# A helical minibinder against a bacterial phosphatase domain

A histidine sits on a loop between two helices of this target, with hydrophobic side chains nearby and acidic ones to either side. The target is a bacterial tyrosine specific protein phosphatases domain-containing protein, and the binder is a 92-residue minibinder.

Target sequence: MDYNYLNFNWIIEGALAGAIGATDRNDLYYFKMQEIRSVVRLDENCISAEPWQLTELYEPVTAAEDLNGEQIHRITIFIEEQFEKWERPVVVTCGTGLERTGVILACYLVLVGHQAQSAINLIQDFRNGSLNTDSQKHIVFDYEKMLRSV

Starting binder: QNEEDEDDEELTEEDKAELAEILKEAEQAWEQLLKLLELAKKLNKNGEDGEENEEQYAELARKIKRAARRLAFIASRLAKRIELALEKREEQ

Predicted structure:
Amino acid sequence: MDYNYLNFNWIIEGALAGAIGATDRNDLYYFKMQEIRSVVRLDENCISAEPWQLTELYEPVTAAEDLNGEQIHRITIFIEEQFEKWERPVVVTCGTGLERTGVILACYLVLVGHQAQSAINLIQDFRNGSLNTDSQKHIVFDYEKMLRSV
Amino acid sequence: QNEEDEDDEELTEEDKAELAEILKEAEQAWEQLLKLLELAKKLNKNGEDGEENEEQYAELARKIKRAARRLAFIASRLAKRIELALEKREEQ
Repeated sequence: MDYNYLNFNWIIEGALAGAIGATDRNDLYYFKMQEIRSVVRLDENCISAEPWQLTELYEPVTAAEDLNGEQIHRITIFIEEQFEKWERPVVVTCGTGLERTGVILACYLVLVGHQAQSAINLIQDFRNGSLNTDSQKHIVFDYEKMLRSV
Repeated sequence: QNEEDEDDEELTEEDKAELAEILKEAEQAWEQLLKLLELAKKLNKNGEDGEENEEQYAELARKIKRAARRLAFIASRLAKRIELALEKREEQ
């Protein structure tokens, strides 16, 4: 097994992580061993965490560029609820754990008060290969703008 | 003399600049949290109970939790940069 199995890492130690999505039960067991209790699943080709008794938010999206503000907000509020109400560590996953996952992680940082550019830089630093396109970055800025308008 | 001797007790200027930027961001986040705490003091000092105050308390608690999470992210980033700087010194 490679050093960073599923490219898993914590953005906030013990609270919020990113990873490649699970495709078998060993992957889900690995999440449980990391003390993950909740999974955001963005890829329909990854397996559901619910039979493994993990809480799951299933928000399928084919490409990061297809994420819109309403879907993003449902996901970031779910992440916040898992932390603040249930004390469940969350992993955000997609097929590679970089593009769709990276946008969502950055948007969560925006929700909690980071400026969009700062959130992008932080997630890029933690997860190399995330937020590599202007389109992905633009989505994070659009989410910031949406939050300010409300 | 090797590079370790020249840099033995101090971070490089590049490392210092990176840490200074993170610390500036932390100061801004800290000021936001202090403003939220001042609002909490005002709400508590008024002492009124009602649905409007209950909603105000809930919104304020959410904002405080979000500000605390932002500070936690900045602290984690700072710790990572210090660890990387220490690893470079050990390799030299």

Every structure here is a model, and every verdict on binding is a prediction drawn from a modelled interface, not a measurement. All changes fall in the binder's third helix, and each mutant is built on the best design so far and compared with it.

## The histidine loop and the acidic flanks

The first change is R70V. The starting design has no reliable docked arrangement, so the arginine has no known partners. Predicted affinity decreases. The mutant cannot be placed reliably either, which leaves the result unexplained, and R70 stays.

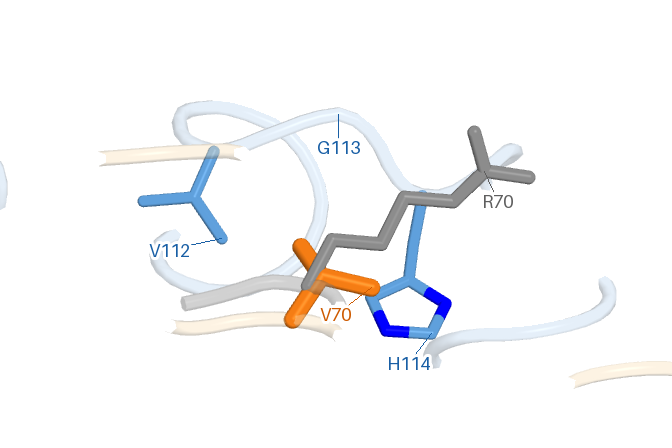
R70V near target V112, G113 and H114, with the old side chain gray, the new one orange and target residues blue. Throughout, dashed lines are the polar contacts of just the one model drawn; the text follows the consensus of the predictions, so the two can differ.

K65R replaces a lysine whose partners are likewise unknown. Swapping in arginine is predicted to make a far stronger binder. The complex now takes a definite shape, with R65 lying against target E84 and forming a salt bridge to it. Both side chains are positive, so the advantage probably comes from arginine's longer reach and its flat guanidinium group, which pairs well with a carboxylate. K65R is carried forward.

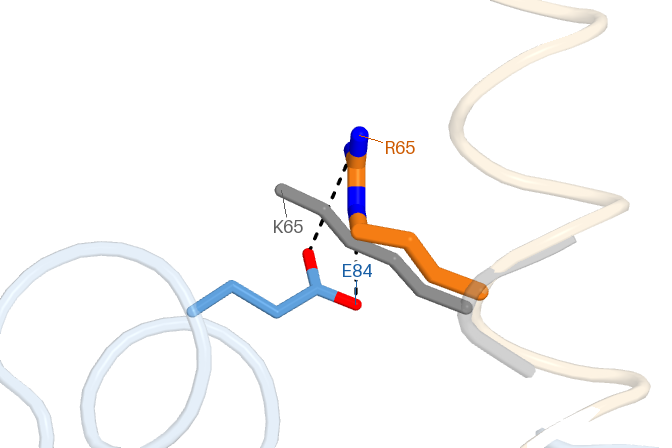
K65R beside target E84.

K80Q removes the charge from a binder lysine that rests on target D125 and F126. For this mutant, the predicted strength of binding shrinks sharply, and the model no longer settles on an arrangement. Attraction to D125 may help hold this design in place, though there are no new contacts to check that against. K80 is kept.

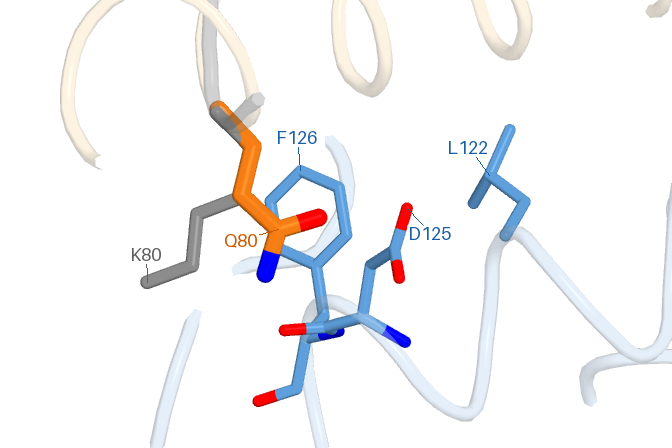
K80Q laid onto the earlier design's pose, with target L122, D125 and F126.

The next mutant combines R66G, F73Y and K80L. Binder R66 forms a salt bridge with target E80 and leans on L111 and V112. Binder F73 lies among target I11, I12, L16, Y108, L109, V112 and H114, while K80 meets target D125 and F126. Together the changes likely disfavor complex formation, and heavily. No dependable arrangement remains. Two positive charges are gone, glycine tends to loosen a helix, and a hydroxyl is added at a largely nonpolar patch. Any of these could be responsible, and none is kept.

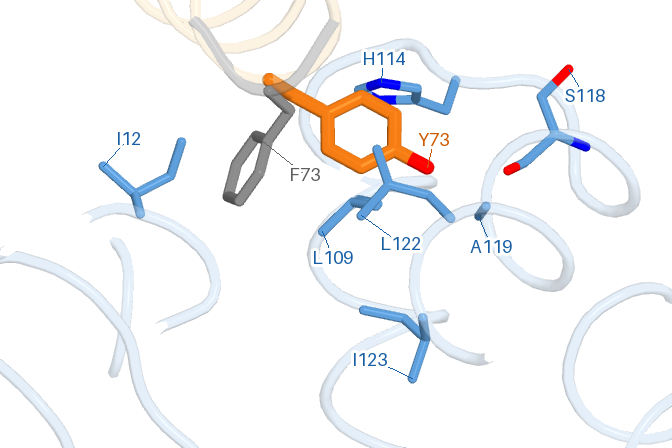
F73Y laid onto the earlier design's pose, with target I12, L109, H114, L122 and neighbors.

## The helix bearing target D125

R77H changes a binder arginine that contacts target L122 and forms a salt bridge with D125. On this prediction, histidine makes binding stronger. H77 fits against target N121, L122 and D125 and hydrogen-bonds to D125, and elsewhere binder R69 comes to rest on target E84. A compact polar ring seems to suit this spot better than a long charged chain, covering the leucine while still engaging the aspartate. The design with R65 and H77 becomes the best so far.

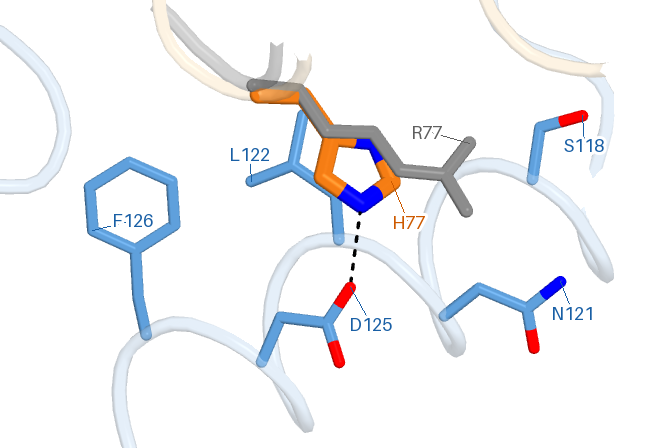
R77H with target S118, N121, L122, D125 and F126.

K80Q is now tried with H77 present, the lysine again lying on target D125 and F126. The mutant is predicted to bind about as tightly as the best design so far. Q80 keeps both contacts and adds a hydrogen bond to the backbone of D125. The same change was very costly before, so H77 may steady this region enough to make the charge dispensable. With no gain, K80 stays.

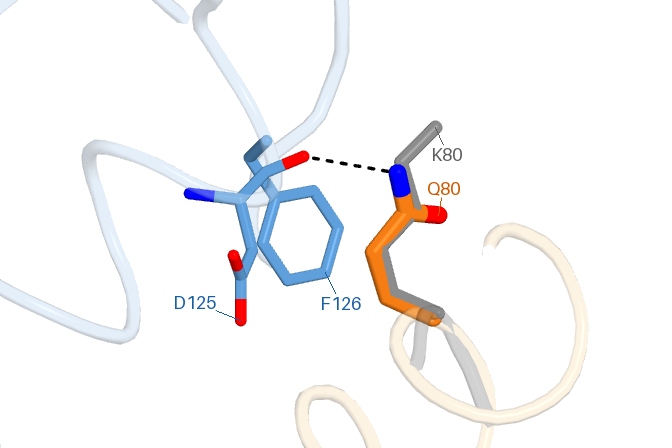
K80Q beside target D125 and F126.

H77I replaces the histidine that touches target N121 and L122 and hydrogen-bonds to D125. Predicted affinity falls steeply. I77 contacts target L122 and F126 but lets go of N121 and D125. Binder I74 settles on target H114, while binder R69 stops packing on E84, F73 leaves L16, and S76 loses a hydrogen bond to the backbone of target I11. Hydrophobic contact apparently cannot replace a polar partner for D125, which both arginine and histidine supply. H77 is retained.

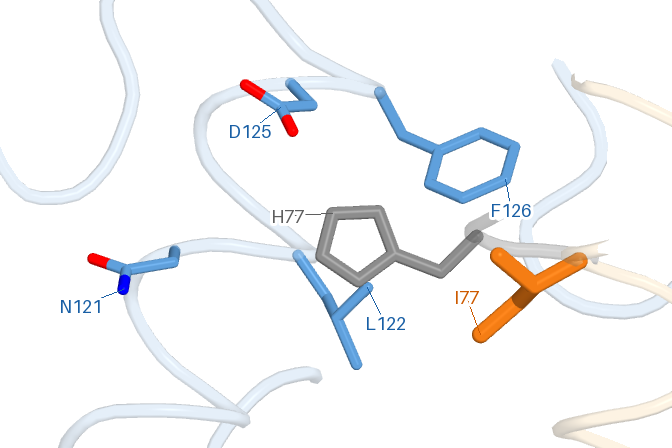
H77I with target N121, L122, D125 and F126.

K80Y puts a ring where the binder's lysine meets target D125 and F126. Swapping in tyrosine is expected to leave a weaker binder. Y80 touches the same two residues, but binder R69 no longer packs on target E84 and S76 loses its bond to target I11. Since neutral glutamine is tolerated in this design, bulk or stiffness is a likelier cause than lost charge. The lysine remains.

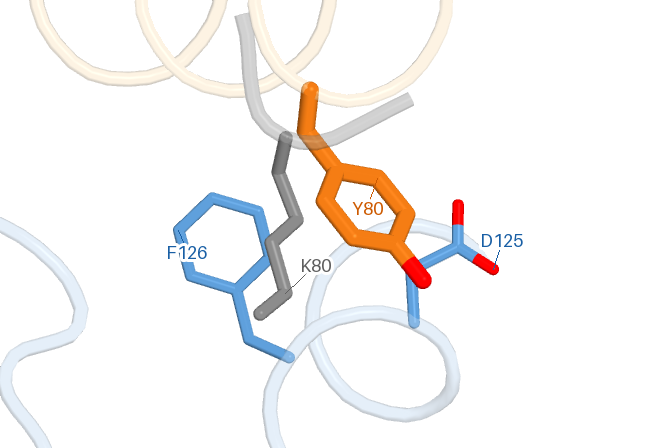
K80Y beside target D125 and F126.

## From the glutamates to the hydrophobic patch

R69K shortens a binder arginine that forms salt bridges with target E80 and E84 and packs on the latter. For this mutant, the predicted strength of binding persists. K69 keeps the E84 bridge, gives up E80, and lies against target F83 and V112. The new nonpolar contacts may offset the lost bridge. R69 is left in place.

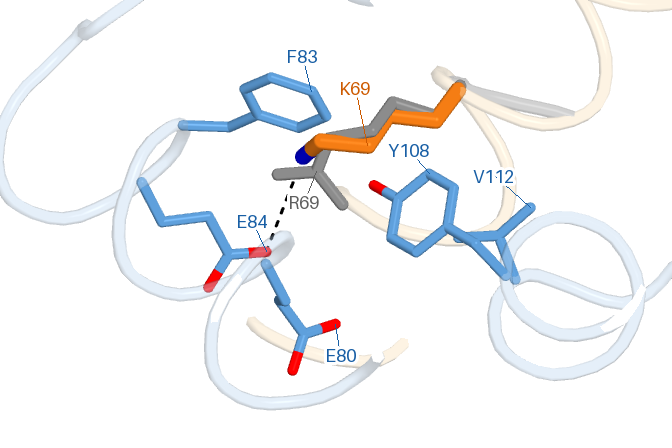
R69K with target E80, F83, E84, Y108 and V112.

R70V, A72F and I74K come together. Binder R70 lies along target V112, G113 and H114, while A72 only grazes target I12 and I74 just reaches target H114. The combination likely disfavors complex formation by a wide margin. F72 does press on I12, and K74 contacts H114 and hydrogen-bonds to target S118. However, V70 loses G113, binder R66 leaves target L111, and the R69 packing and S76 hydrogen bond disappear. The larger side chains may push the helix out of position, though R70V also fared poorly alone in the starting design. All three are dropped.

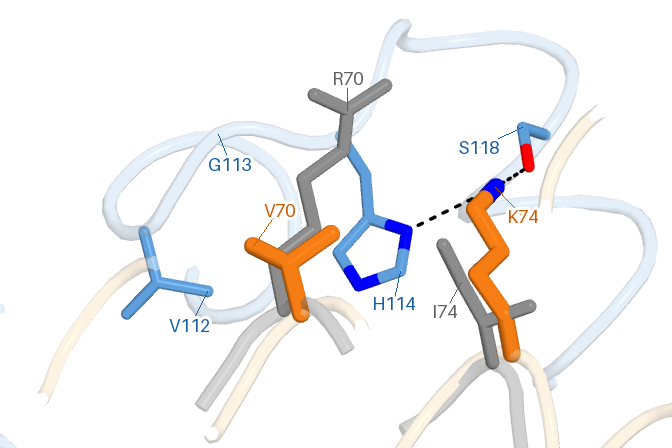
R70V and I74K with target V112, G113, H114 and S118.

Another mutant carries R70A, F73V and H77F. These replace the binder's arginine on the histidine loop, its phenylalanine in the hydrophobic patch, and its histidine bonded to target D125. On this prediction, binding becomes weaker. A70 touches target V112 and H114, hydrogen-bonding to H114 through backbone, and V73 reaches only target I12 and L109. F77 covers target L122, D125 and F126 without a hydrogen bond, and binder E18 comes close to the like-charged D125. Poorer polar pairing at D125 is a plausible cause, but the changes cannot be separated, and none is adopted.

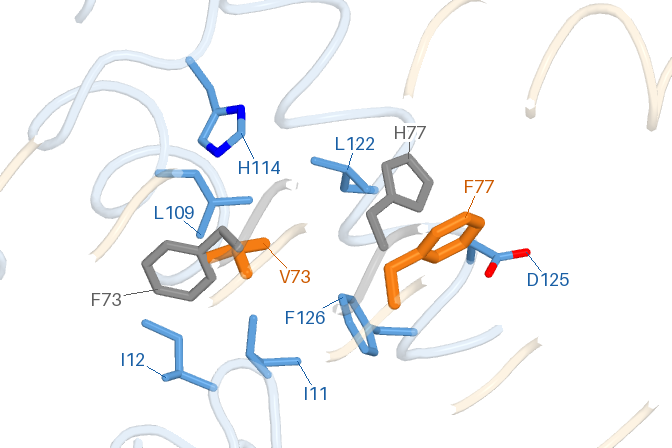
F73V and H77F with target I12, L109, H114, L122, D125 and neighbors.

F73W, H77N and L84I alter the same phenylalanine and histidine, along with a binder leucine that rests on target D125. This mutant is predicted to bind much more loosely, and it has no trustworthy docked arrangement. Tryptophan may be too large for the patch, or asparagine a poor stand-in for the ring, but no contacts are available to decide. The mutant is set aside.

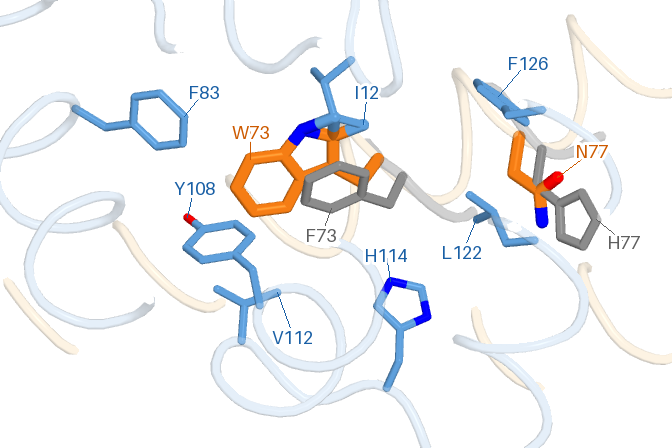
F73W and H77N with target I12, Y108, V112, H114, L122 and neighbors.

## The patch beside target H114

F73V is next tested alone, shrinking the ring that spans target I11, I12, L16, Y108, L109, V112 and H114. Predicted affinity roughly matches that of the best design so far. V73 keeps only I12, L109 and H114, and binder R69 shifts from target E84 to I12, giving up that salt bridge. The ring's broad contact thus seems unnecessary, and the earlier loss with R70A and H77F probably owes more to those two changes. F73 stays.

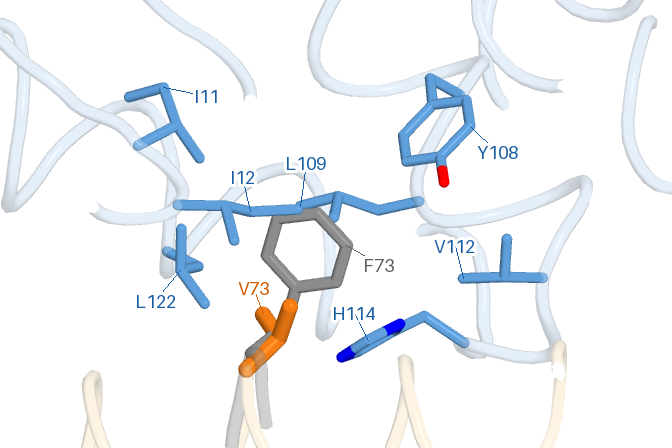
F73V with target I12, L109, H114 and neighbors.

F73T, I74S and L86R change that same ring, the binder isoleucine that brushes target H114, and a binder leucine with no lasting target contact. Swapping in all three is predicted to give a stronger binder. T73 sits on target I12 and L109 and hydrogen-bonds to H114. S74 still only brushes H114, and R86 makes no persistent contact. Binder E25 trades a hydrogen bond to target S118 for packing, and the R69 packing on E84 and the S76 bond to I11 are lost. Threonine resembles valine in shape but offers the histidine a hydroxyl, which may explain the gain, although no mutant isolates it. All three changes are carried forward.

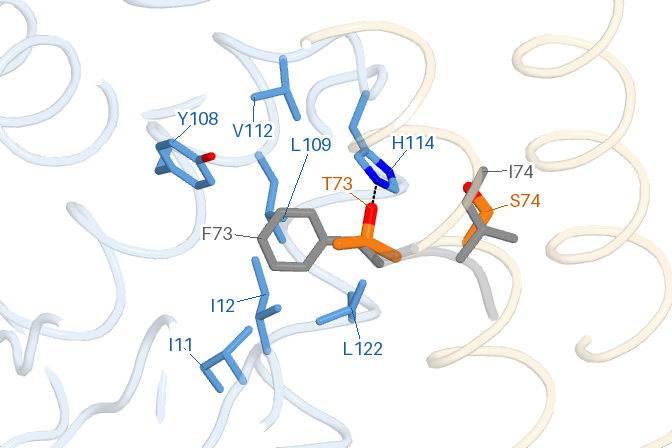
F73T and I74S with target I12, L109, H114 and neighbors.

R62Y, R70I and L84A are made together. Binder R62 hardly reaches target E80, and binder L84 rests on target D125. R70 lies along the histidine loop, now hydrogen-bonded to the backbone of target G113. For this mutant, the predicted strength of binding shrinks greatly. Y62 hydrogen-bonds to target E80 and packs on E80 and E84, and binder E25 and R66 gain hydrogen bonds. But I70 cannot bond to G113, A84 loses D125, and T73 leaves target L109. These losses, with two fewer positive charges facing an acidic target, may outweigh the gains. The changes are discarded.

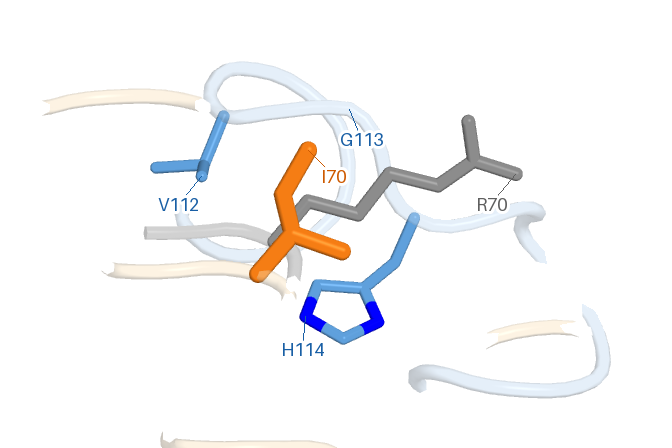
R70I with target V112, G113 and H114.

## What the site asks of a binder

The best design overall carries K65R, R77H, F73T, I74S and L86R. It is predicted to bind far better than the start, and its interface is modelled with confidence.

Final binder: QNEEDEDDEELTEEDKAELAEILKEAEQAWEQLLKLLELAKKLNKNGEDGEENEEQYAELARKIRRAARRLATSASHLAKRIELAREKREEQ

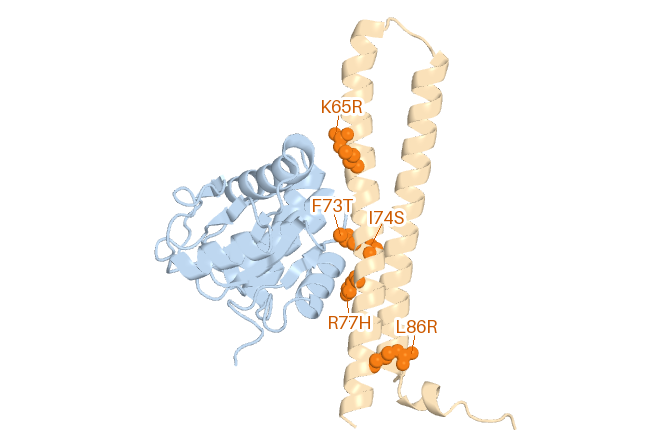
The whole final complex, with the target pale blue, the binder pale orange and side chains that differ from the start as orange spheres.

The predictions favor a helix with positive side chains facing the target's glutamates: R65 against target E84 and R66 against target E80. Binder position 69 accepts arginine or lysine. At the histidine loop they favor keeping R70, since every mutant that replaces it fares worse, though usually alongside other changes. Binder position 73 needs no large ring, and the best design uses a small threonine that touches target I12 and L109 while bonding to H114. From the binder's second helix, E25 contacts target H114 and S118, and Q28 hydrogen-bonds to target Q115.

Around target D125, the predictions favor the hydrogen-bonding ring of H77, backed by a salt bridge from binder R81 and packing from binder L84. Binder position 80 suits a flexible polar side chain, with lysine the safer choice across designs. They argue against a purely hydrophobic residue at 77, tyrosine at 80, and combinations that add bulk at 72 or 73 while removing the binder's polar contacts.